Antibody Fv design against gamma-glutamyl cyclotransferase

The target is an AIG2-like gamma-glutamyl cyclotransferase from Alphaproteobacteria.

Target sequence: MTSGSAGDKPERVWGFYYGGLINPKVMQQLGMAPAAQDVAMLPGYELQISPLMNLVRNDRQAAYGLLLLLTHDEIAHVYGQLKAKYYPYPVLARDREGRERAALCYLLPKLEPGQAEAQYVTNLLEPATALGFPGWYLDRIRSFLPR

Starting Fv, numbered sequentially along each chain: VH: QVQLVQSGAEVKKPGASVKVSCKASGYTFTSYEMSWVRQAPGQGLEWMGVIFNPDLTLYAQKLQGRVTMTTDTSTSTAYMELRSLRSDDTAVYYCARAGETVADVWGQGTTVTVSS VL: DIQMTQSPSSLSASVGDRVTITCRASEDISDDLSWYQQKPGKAPKLLIYAADNLHTGVPSRFSGSGSGTDFTLTISSLQPEDFATYYCQQNYVGNTFGQGTKLEIK

Folding the sequences together gives this model.
Amino acid sequence: MTSGSAGDKPERVWGFYYGGLINPKVMQQLGMAPAAQDVAMLPGYELQISPLMNLVRNDRQAAYGLLLLLTHDEIAHVYGQLKAKYYPYPVLARDREGRERAALCYLLPKLEPGQAEAQYVTNLLEPATALGFPGWYLDRIRSFLPR
Amino acid sequence: QVQLVQSGAEVKKPGASVKVSCKASGYTFTSYEMSWVRQAPGQGLEWMGVIFNPDLTLYAQKLQGRVTMTTDTSTSTAYMELRSLRSDDTAVYYCARAGETVADVWGQGTTVTVSS
Amino acid sequence: DIQMTQSPSSLSASVGDRVTITCRASEDISDDLSWYQQKPGKAPKLLIYAADNLHTGVPSRFSGSGSGTDFTLTISSLQPEDFATYYCQQNYVGNTFGQGTKLEIK
């Protein structure tokens, strides 16, 4: 008589996601099934889109995003589909209840100057609004639209 | 009026590459996704991929490694390049404007014939 | 991959008939299903999105229904211009098409 196997559960890792994965349709199309998620902010980082999404250190700023609990295979699939190579950095994100959570945040180590594509910016605004990100942050996102 | 106009028919030999263009007009190019779909003679529609944004394109697994889809927002043009062509790549290739991956406007199609 | 199976593969019907075409997904796709019409030598046209939403300009004789795995396209009173092949497409993961249903008018 045997009940279940303790060795079959995939390990999952908290990540802080600030770009395309905050859009539920993109997450769905990639086949992502996060075991848990929460809206969060990351103090000490500032959103940049030049031309790709990134965060840079800025002690006077914060970034907003989603904490997602994903398997290593799901994470590898997402970042394997991107043209740019992002790298994981440990961060301490804060959920809506003020609770801090250690997470991996994928960043570009070198910034290339460039103008954000309008589609990239507009595709971020709708889910960011739906997630209730603050108005000043939505204005920050909007500021990357080409003139 | 919304329009997608594709480049003309191509005849290629096995092993070559083909690049099909799709010029969009009548809408804000960057507000929609672009999908590519092909149809072999007498066969059904086969989804090839979708361009979500400058960093993310999803390809059908069957085509992964042989196809590249790009856009040029300054000219409102999408491109699909298929490499290492085989005879079973003979098809009509369509671009389609998509919203949340639903294709609501289609190009006229580009016939690509691969023959030895 | 999510597989889409259409039934029937072909059918013949007369002008004025009620026609029903079905599409089954290999797994739950919620309501993320679209229907397309394609006439010979022409690009497909969108008919229905999100299972039951009629696309702009599509005649009201077309309707869609279903959710989960089983979906239906209905033409309430067949017209001569409805001779075409009909495809379903799941828009949940991947975006696979069904194999098509050829509708011939008697």

All structures and binding effects described here are computed predictions, not measurements.

Trial 1. Does heavy-chain Y32W/L56A compromise binding relative to the incumbent, the best design so far? Prediction: yes, severely. In the starting design, heavy-chain Tyr32 grazes target Gln119 and Leu56 packs against target Leu82. Alanine may be too short to keep that hydrophobic contact, but the variant has no reliable pose to confirm this.

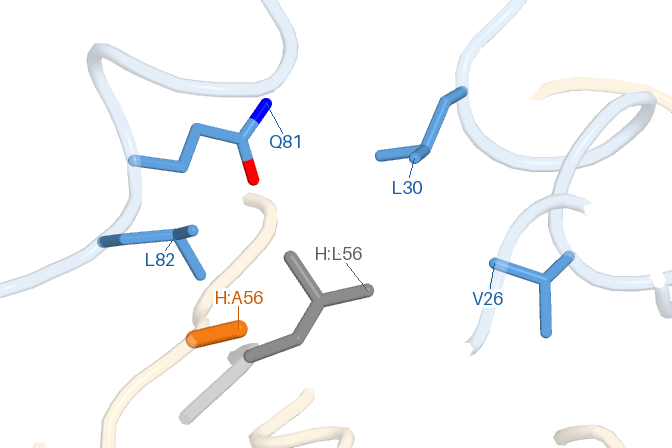
Heavy-chain L56A near target Val26, Leu30, Gln81 and Leu82, with the old side chain gray, the new one orange and target residues blue. These views use one predicted model apiece and draw its polar contacts as dashes; the text goes by what most predictions agree on, which may be fewer bonds.

Trial 2. Would heavy-chain Y32F/T101S with light-chain Y92L be a gain or a loss for binding? Prediction: a large loss. Heavy-chain Thr101 rests on target Gln29, while light-chain Tyr92 packs against target Gln28 and hydrogen-bonds to both glutamines through its backbone. Smaller side chains could loosen this patch, though the variant cannot be placed with confidence.

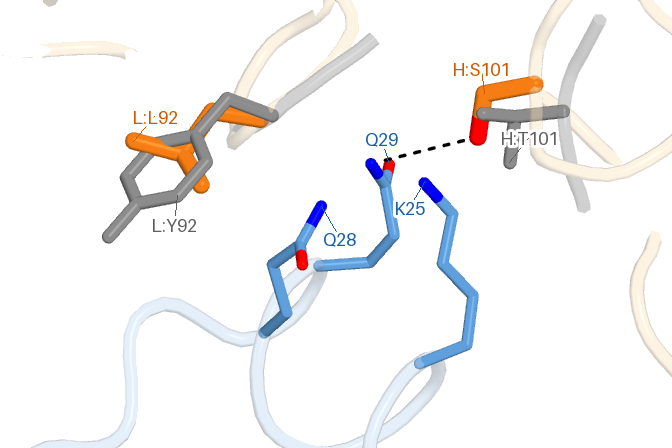
Light-chain Y92L and heavy-chain T101S near target Lys25, Gln28 and Gln29.

Trial 3. How does heavy-chain T57Y/L58Y with light-chain Y92R/G94N rate as a modification? Prediction: very harmful, most likely. Heavy-chain Thr57 skims target Gln81, and heavy-chain Leu58 and the backbone of light-chain Gly94 both meet target Gln29. Larger residues might crowd these sites, and light-chain Tyr92 is replaced too, but no dependable pose separates the effects.

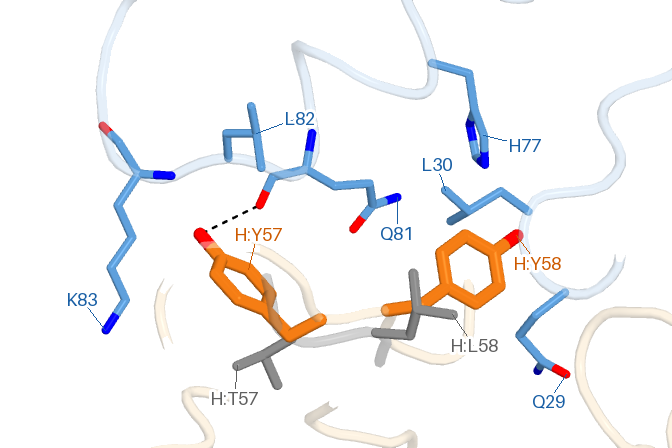
Heavy-chain T57Y/L58Y near target Gln29, Leu30, Gln81 and Leu82.

Trial 4. What is heavy-chain P54L/D55N with light-chain N91Q/V93H likely to do to binding? Prediction: diminish it sharply. Heavy-chain Pro54 and Asp55 both lie against target Tyr120 and hydrogen-bond to target Lys83. Light-chain Asn91 bonds through its backbone to target Lys25 and Gln29, and Val93 touches target Gly31. The new pose is uncertain, so no single substitution can be blamed.

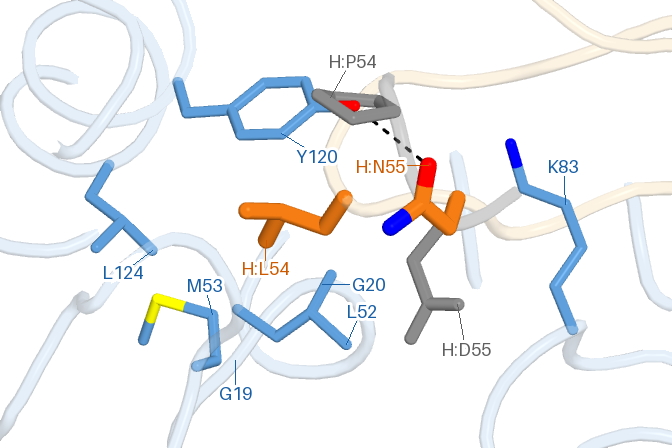
Heavy-chain P54L/D55N near target Leu52, Lys83 and Tyr120.

Trial 5. Does heavy-chain D55N/T57S/E100N compromise binding relative to the incumbent? Prediction: no, it improves it. Heavy-chain Asn55 keeps the aspartate's packing on target Leu52, Leu82 and Tyr120 and its bonds to the backbone of target Lys83 and Ala84. It adds a hydrogen bond to Tyr120 and a backbone-to-backbone bond with Lys83. Heavy-chain Asn100 still packs on target Lys25 but removes a negative charge near target Glu126, while Ser57 stays peripheral. Either charge removal could help, and all three substitutions enter the new incumbent.

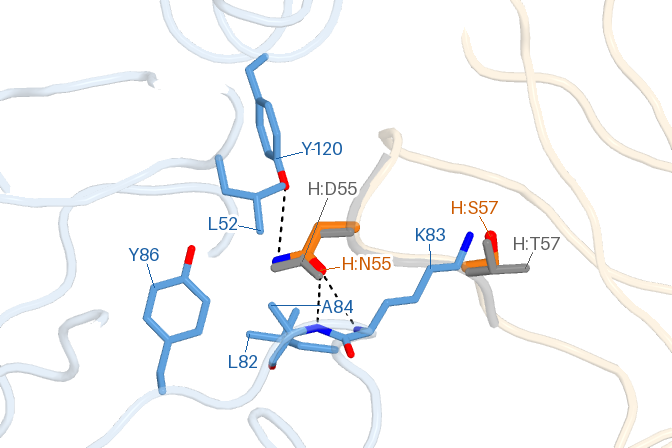
Heavy-chain D55N/T57S near target Leu52, Leu82, Lys83, Ala84 and Tyr120.

Trial 6. Would heavy-chain N100Q/T101V with light-chain V93S be a gain or a loss? Prediction: neither one. Heavy-chain Gln100 only brushes target Lys25, where asparagine packed. Heavy-chain Val101 still rests on target Gln29 but loses threonine's hydrogen bond to it and its packing on Lys25. Light-chain position 93 makes glancing contacts either way. The lost interactions appear dispensable, and the incumbent stays.

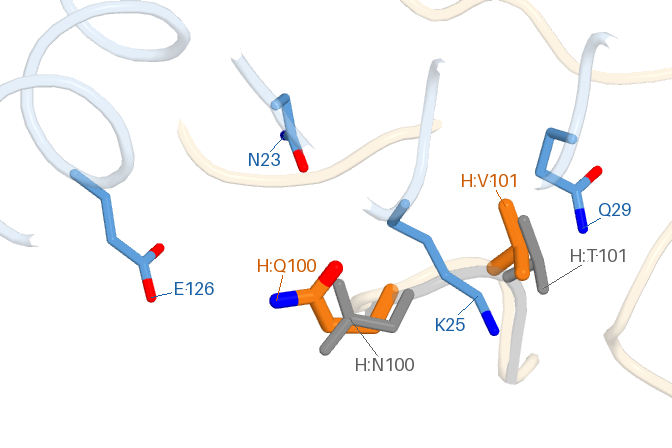
Heavy-chain N100Q/T101V near target Lys25, Gln29 and Glu126.

Trial 7. How does heavy-chain Y32H/F52W/G99K/T101G rate? Prediction: beneficial, most likely. Heavy-chain Lys99 forms a salt bridge with target Glu126, where glycine had no steady contact. The larger ring of heavy-chain Trp52 extends the packing on target Val26 and Gln29 to Leu30, and His32 gains a backbone hydrogen bond to target Gln119. These gains plausibly outweigh the loss of close contact with Gln29 at heavy-chain positions 58 and 101. All four substitutions are carried forward.

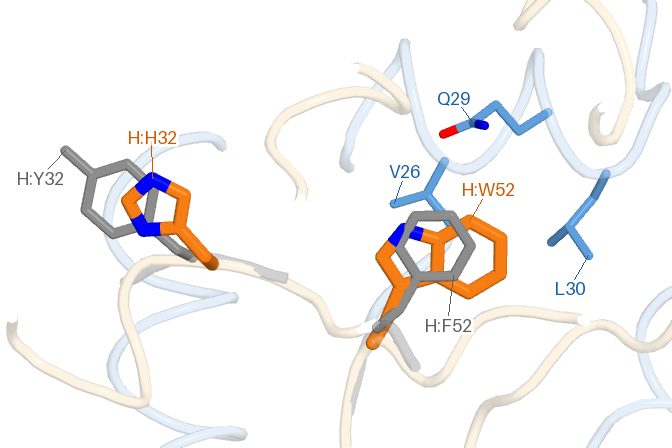
Heavy-chain Y32H/F52W with target Val26, Gln29 and Leu30.

Trial 8. What is heavy-chain T30H/L56F likely to do to binding? Prediction: diminish it greatly. Heavy-chain His30 keeps threonine's packing on target Ala118, Gln119 and Thr122 but loses a backbone hydrogen bond to Thr122. Heavy-chain Phe56 reaches beyond target Gln81 and Leu82 to Val26 and Leu30, while Trp52 loses its contact with Leu30. The two rings may compete for one hydrophobic patch.

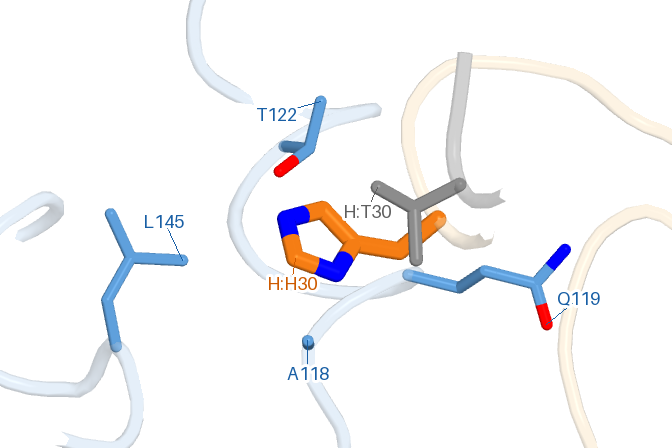
Heavy-chain T30H near target Ala118, Gln119 and Thr122.

Trial 9. Does heavy-chain N53D/S57T compromise binding relative to the incumbent? Prediction: no, it is an improvement. Heavy-chain Asp53 packs on target Gln119 and Tyr120 as asparagine did, and the restored Thr57 remains at the fringe, by target Gln81 and Lys83. Heavy-chain Thr30 gains a backbone hydrogen bond to Gln119, perhaps through a small loop shift; otherwise the contacts explain little. Both substitutions are kept.

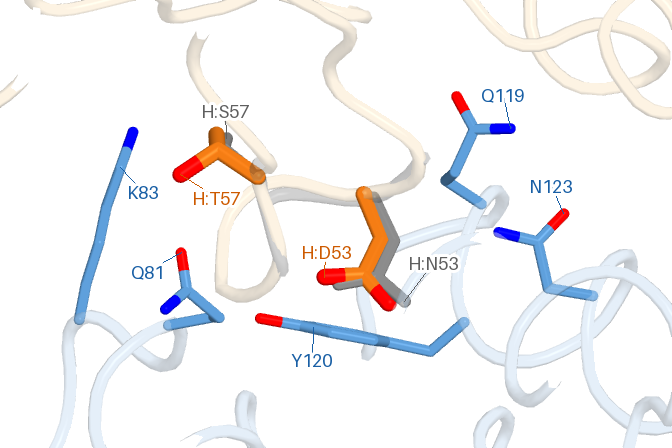
Heavy-chain N53D/S57T near target Gln81, Lys83, Gln119 and Tyr120.

Trial 10. Would heavy-chain L56F with light-chain G94E be a gain or a loss? Prediction: a heavy loss, with no trustworthy pose. Heavy-chain Leu56 fits against target Leu21, Gln81 and Leu82, and light-chain Gly94 bonds backbone to backbone with target Gln29. Phenylalanine may again be too bulky, or the close approach to Gln29 may leave no room for glutamate.

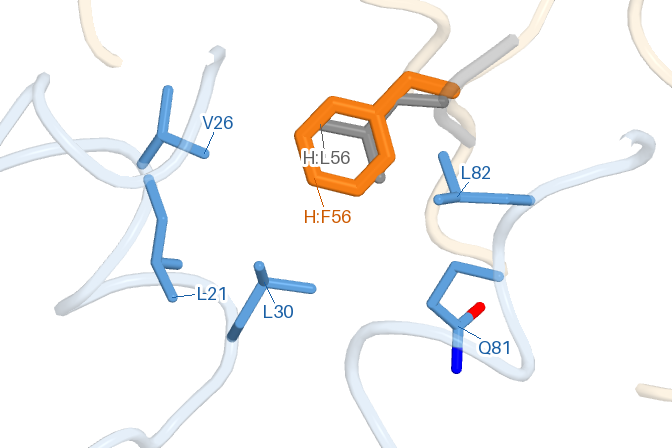
Heavy-chain L56F near target Leu21, Val26, Leu30, Gln81 and Leu82.

Trial 11. How does heavy-chain T30A/N55T with light-chain Y92S rate? Prediction: strongly harmful, most likely. Heavy-chain Thr55 contacts only target Tyr120, giving up asparagine's packing on Leu52 and Leu82 and its bonds to the Lys83 and Ala84 backbone. Heavy-chain Ala30 loses target Ala118 and the hydrogen bonds to Gln119 and Thr122. Light-chain Ser92 trades packing on target Gln28 for a backbone bond. Thinner contact at all three sites probably accounts for the drop.

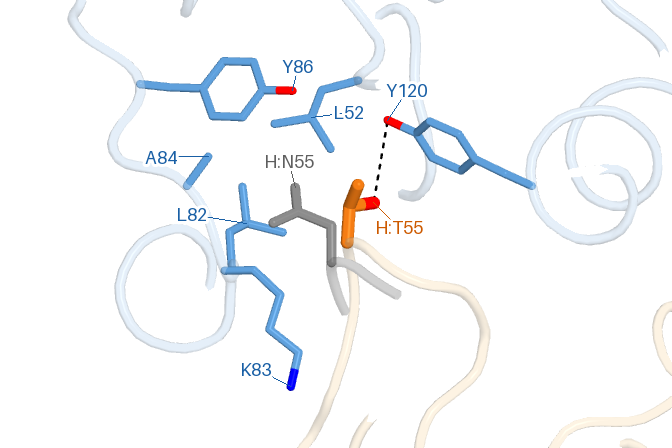
Heavy-chain N55T near target Leu52, Leu82, Lys83, Ala84 and Tyr120.

Trial 12. What is heavy-chain F29Y with light-chain N91L/N95S likely to do to binding? Prediction: enhance it. Heavy-chain position 29 only grazes target Gln119 before and after, as light-chain position 91 does target Gln28 and Gln29. Light-chain Ser95 drops a faint contact with Gln29, and heavy-chain Trp52 loses its backbone bond to Gln119. These contacts do not explain the gain. All three substitutions join the incumbent.

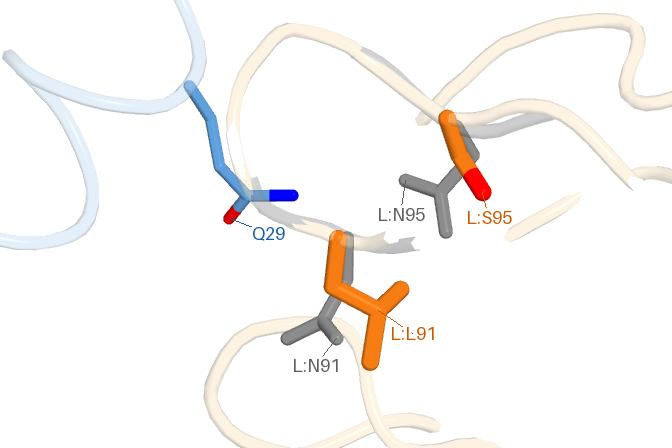
Light-chain N91L/N95S near target Gln29.

Trial 13. Does heavy-chain H32F/P54L/L58V compromise binding relative to the incumbent? Prediction: yes, badly, and the pose becomes unreliable. Heavy-chain His32 skims target Gln119, Pro54 packs on target Glu117 and Tyr120, and Leu58 meets target Leu30. Losing proline's rigidity could unsettle the CDR-H2 loop, and valine may fall short of Leu30.

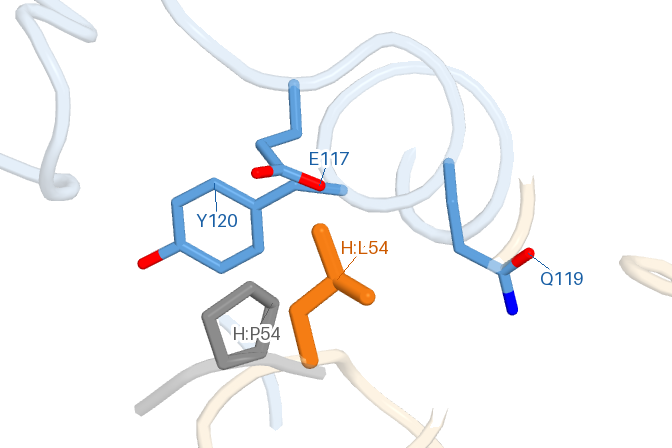
Heavy-chain P54L near target Glu117, Gln119 and Tyr120.

Trial 14. Would heavy-chain P54D with light-chain Y92R/G94P be a gain or a loss? Prediction: a large loss. Aspartate would put a negative charge where heavy-chain Pro54 meets target Glu117. Arginine removes light-chain Tyr92's ring from target Gln28, and proline lacks the backbone NH that light-chain Gly94 may offer target Gln29. Without a credible pose, these explanations remain tentative.

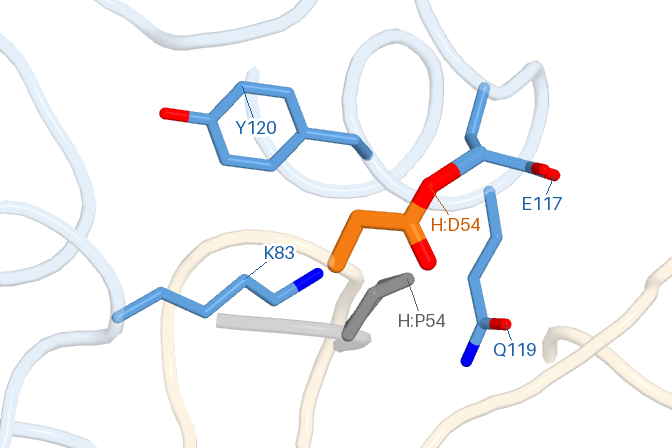
Heavy-chain P54D near target Lys83, Glu117, Gln119 and Tyr120.

The best design comes from trial 12 and carries heavy-chain F29Y/Y32H/F52W/N53D/D55N/G99K/E100N/T101G and light-chain N91L/N95S. It is predicted to bind far better than the start, with a confidently modelled interface.

Final Fv: VH: QVQLVQSGAEVKKPGASVKVSCKASGYTYTSHEMSWVRQAPGQGLEWMGVIWDPNLTLYAQKLQGRVTMTTDTSTSTAYMELRSLRSDDTAVYYCARAKNGVADVWGQGTTVTVSS VL: DIQMTQSPSSLSASVGDRVTITCRASEDISDDLSWYQQKPGKAPKLLIYAADNLHTGVPSRFSGSGSGTDFTLTISSLQPEDFATYYCQQLYVGSTFGQGTKLEIK

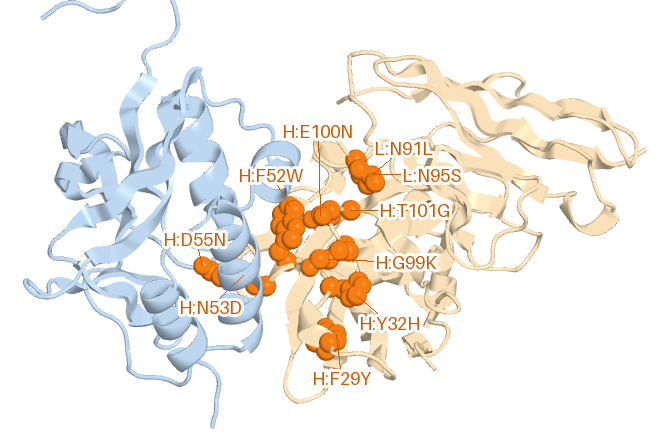
The final complex, with the target pale blue, the binder pale orange and side chains that differ from the start as orange spheres.

The predictions favor an interface built around heavy-chain CDR-H2: tryptophan at 52 against target Val26, Gln29 and Leu30, aspartate at 53 and proline at 54 against target Tyr120, asparagine at 55 bonding to the target backbone at Lys83 and Ala84, and leucines at 56 and 58 for hydrophobic packing. Alongside it, they favor heavy-chain Thr30 on target Ala118 and Gln119, a positive Lys99 facing target Glu126, and a neutral residue at 100. The light chain holds the target helix from Lys25 to Gln29 through Asp32's salt bridge, Tyr92's ring and Gly94's backbone.

The predictions argue against replacing heavy-chain Thr30, Pro54, Leu56 or Leu58, or light-chain Tyr92 or Gly94, and against threonine at heavy-chain 55 or phenylalanine or tryptophan at heavy-chain 32. Every substitution was tested in combination, so these preferences are inferences from groups of changes.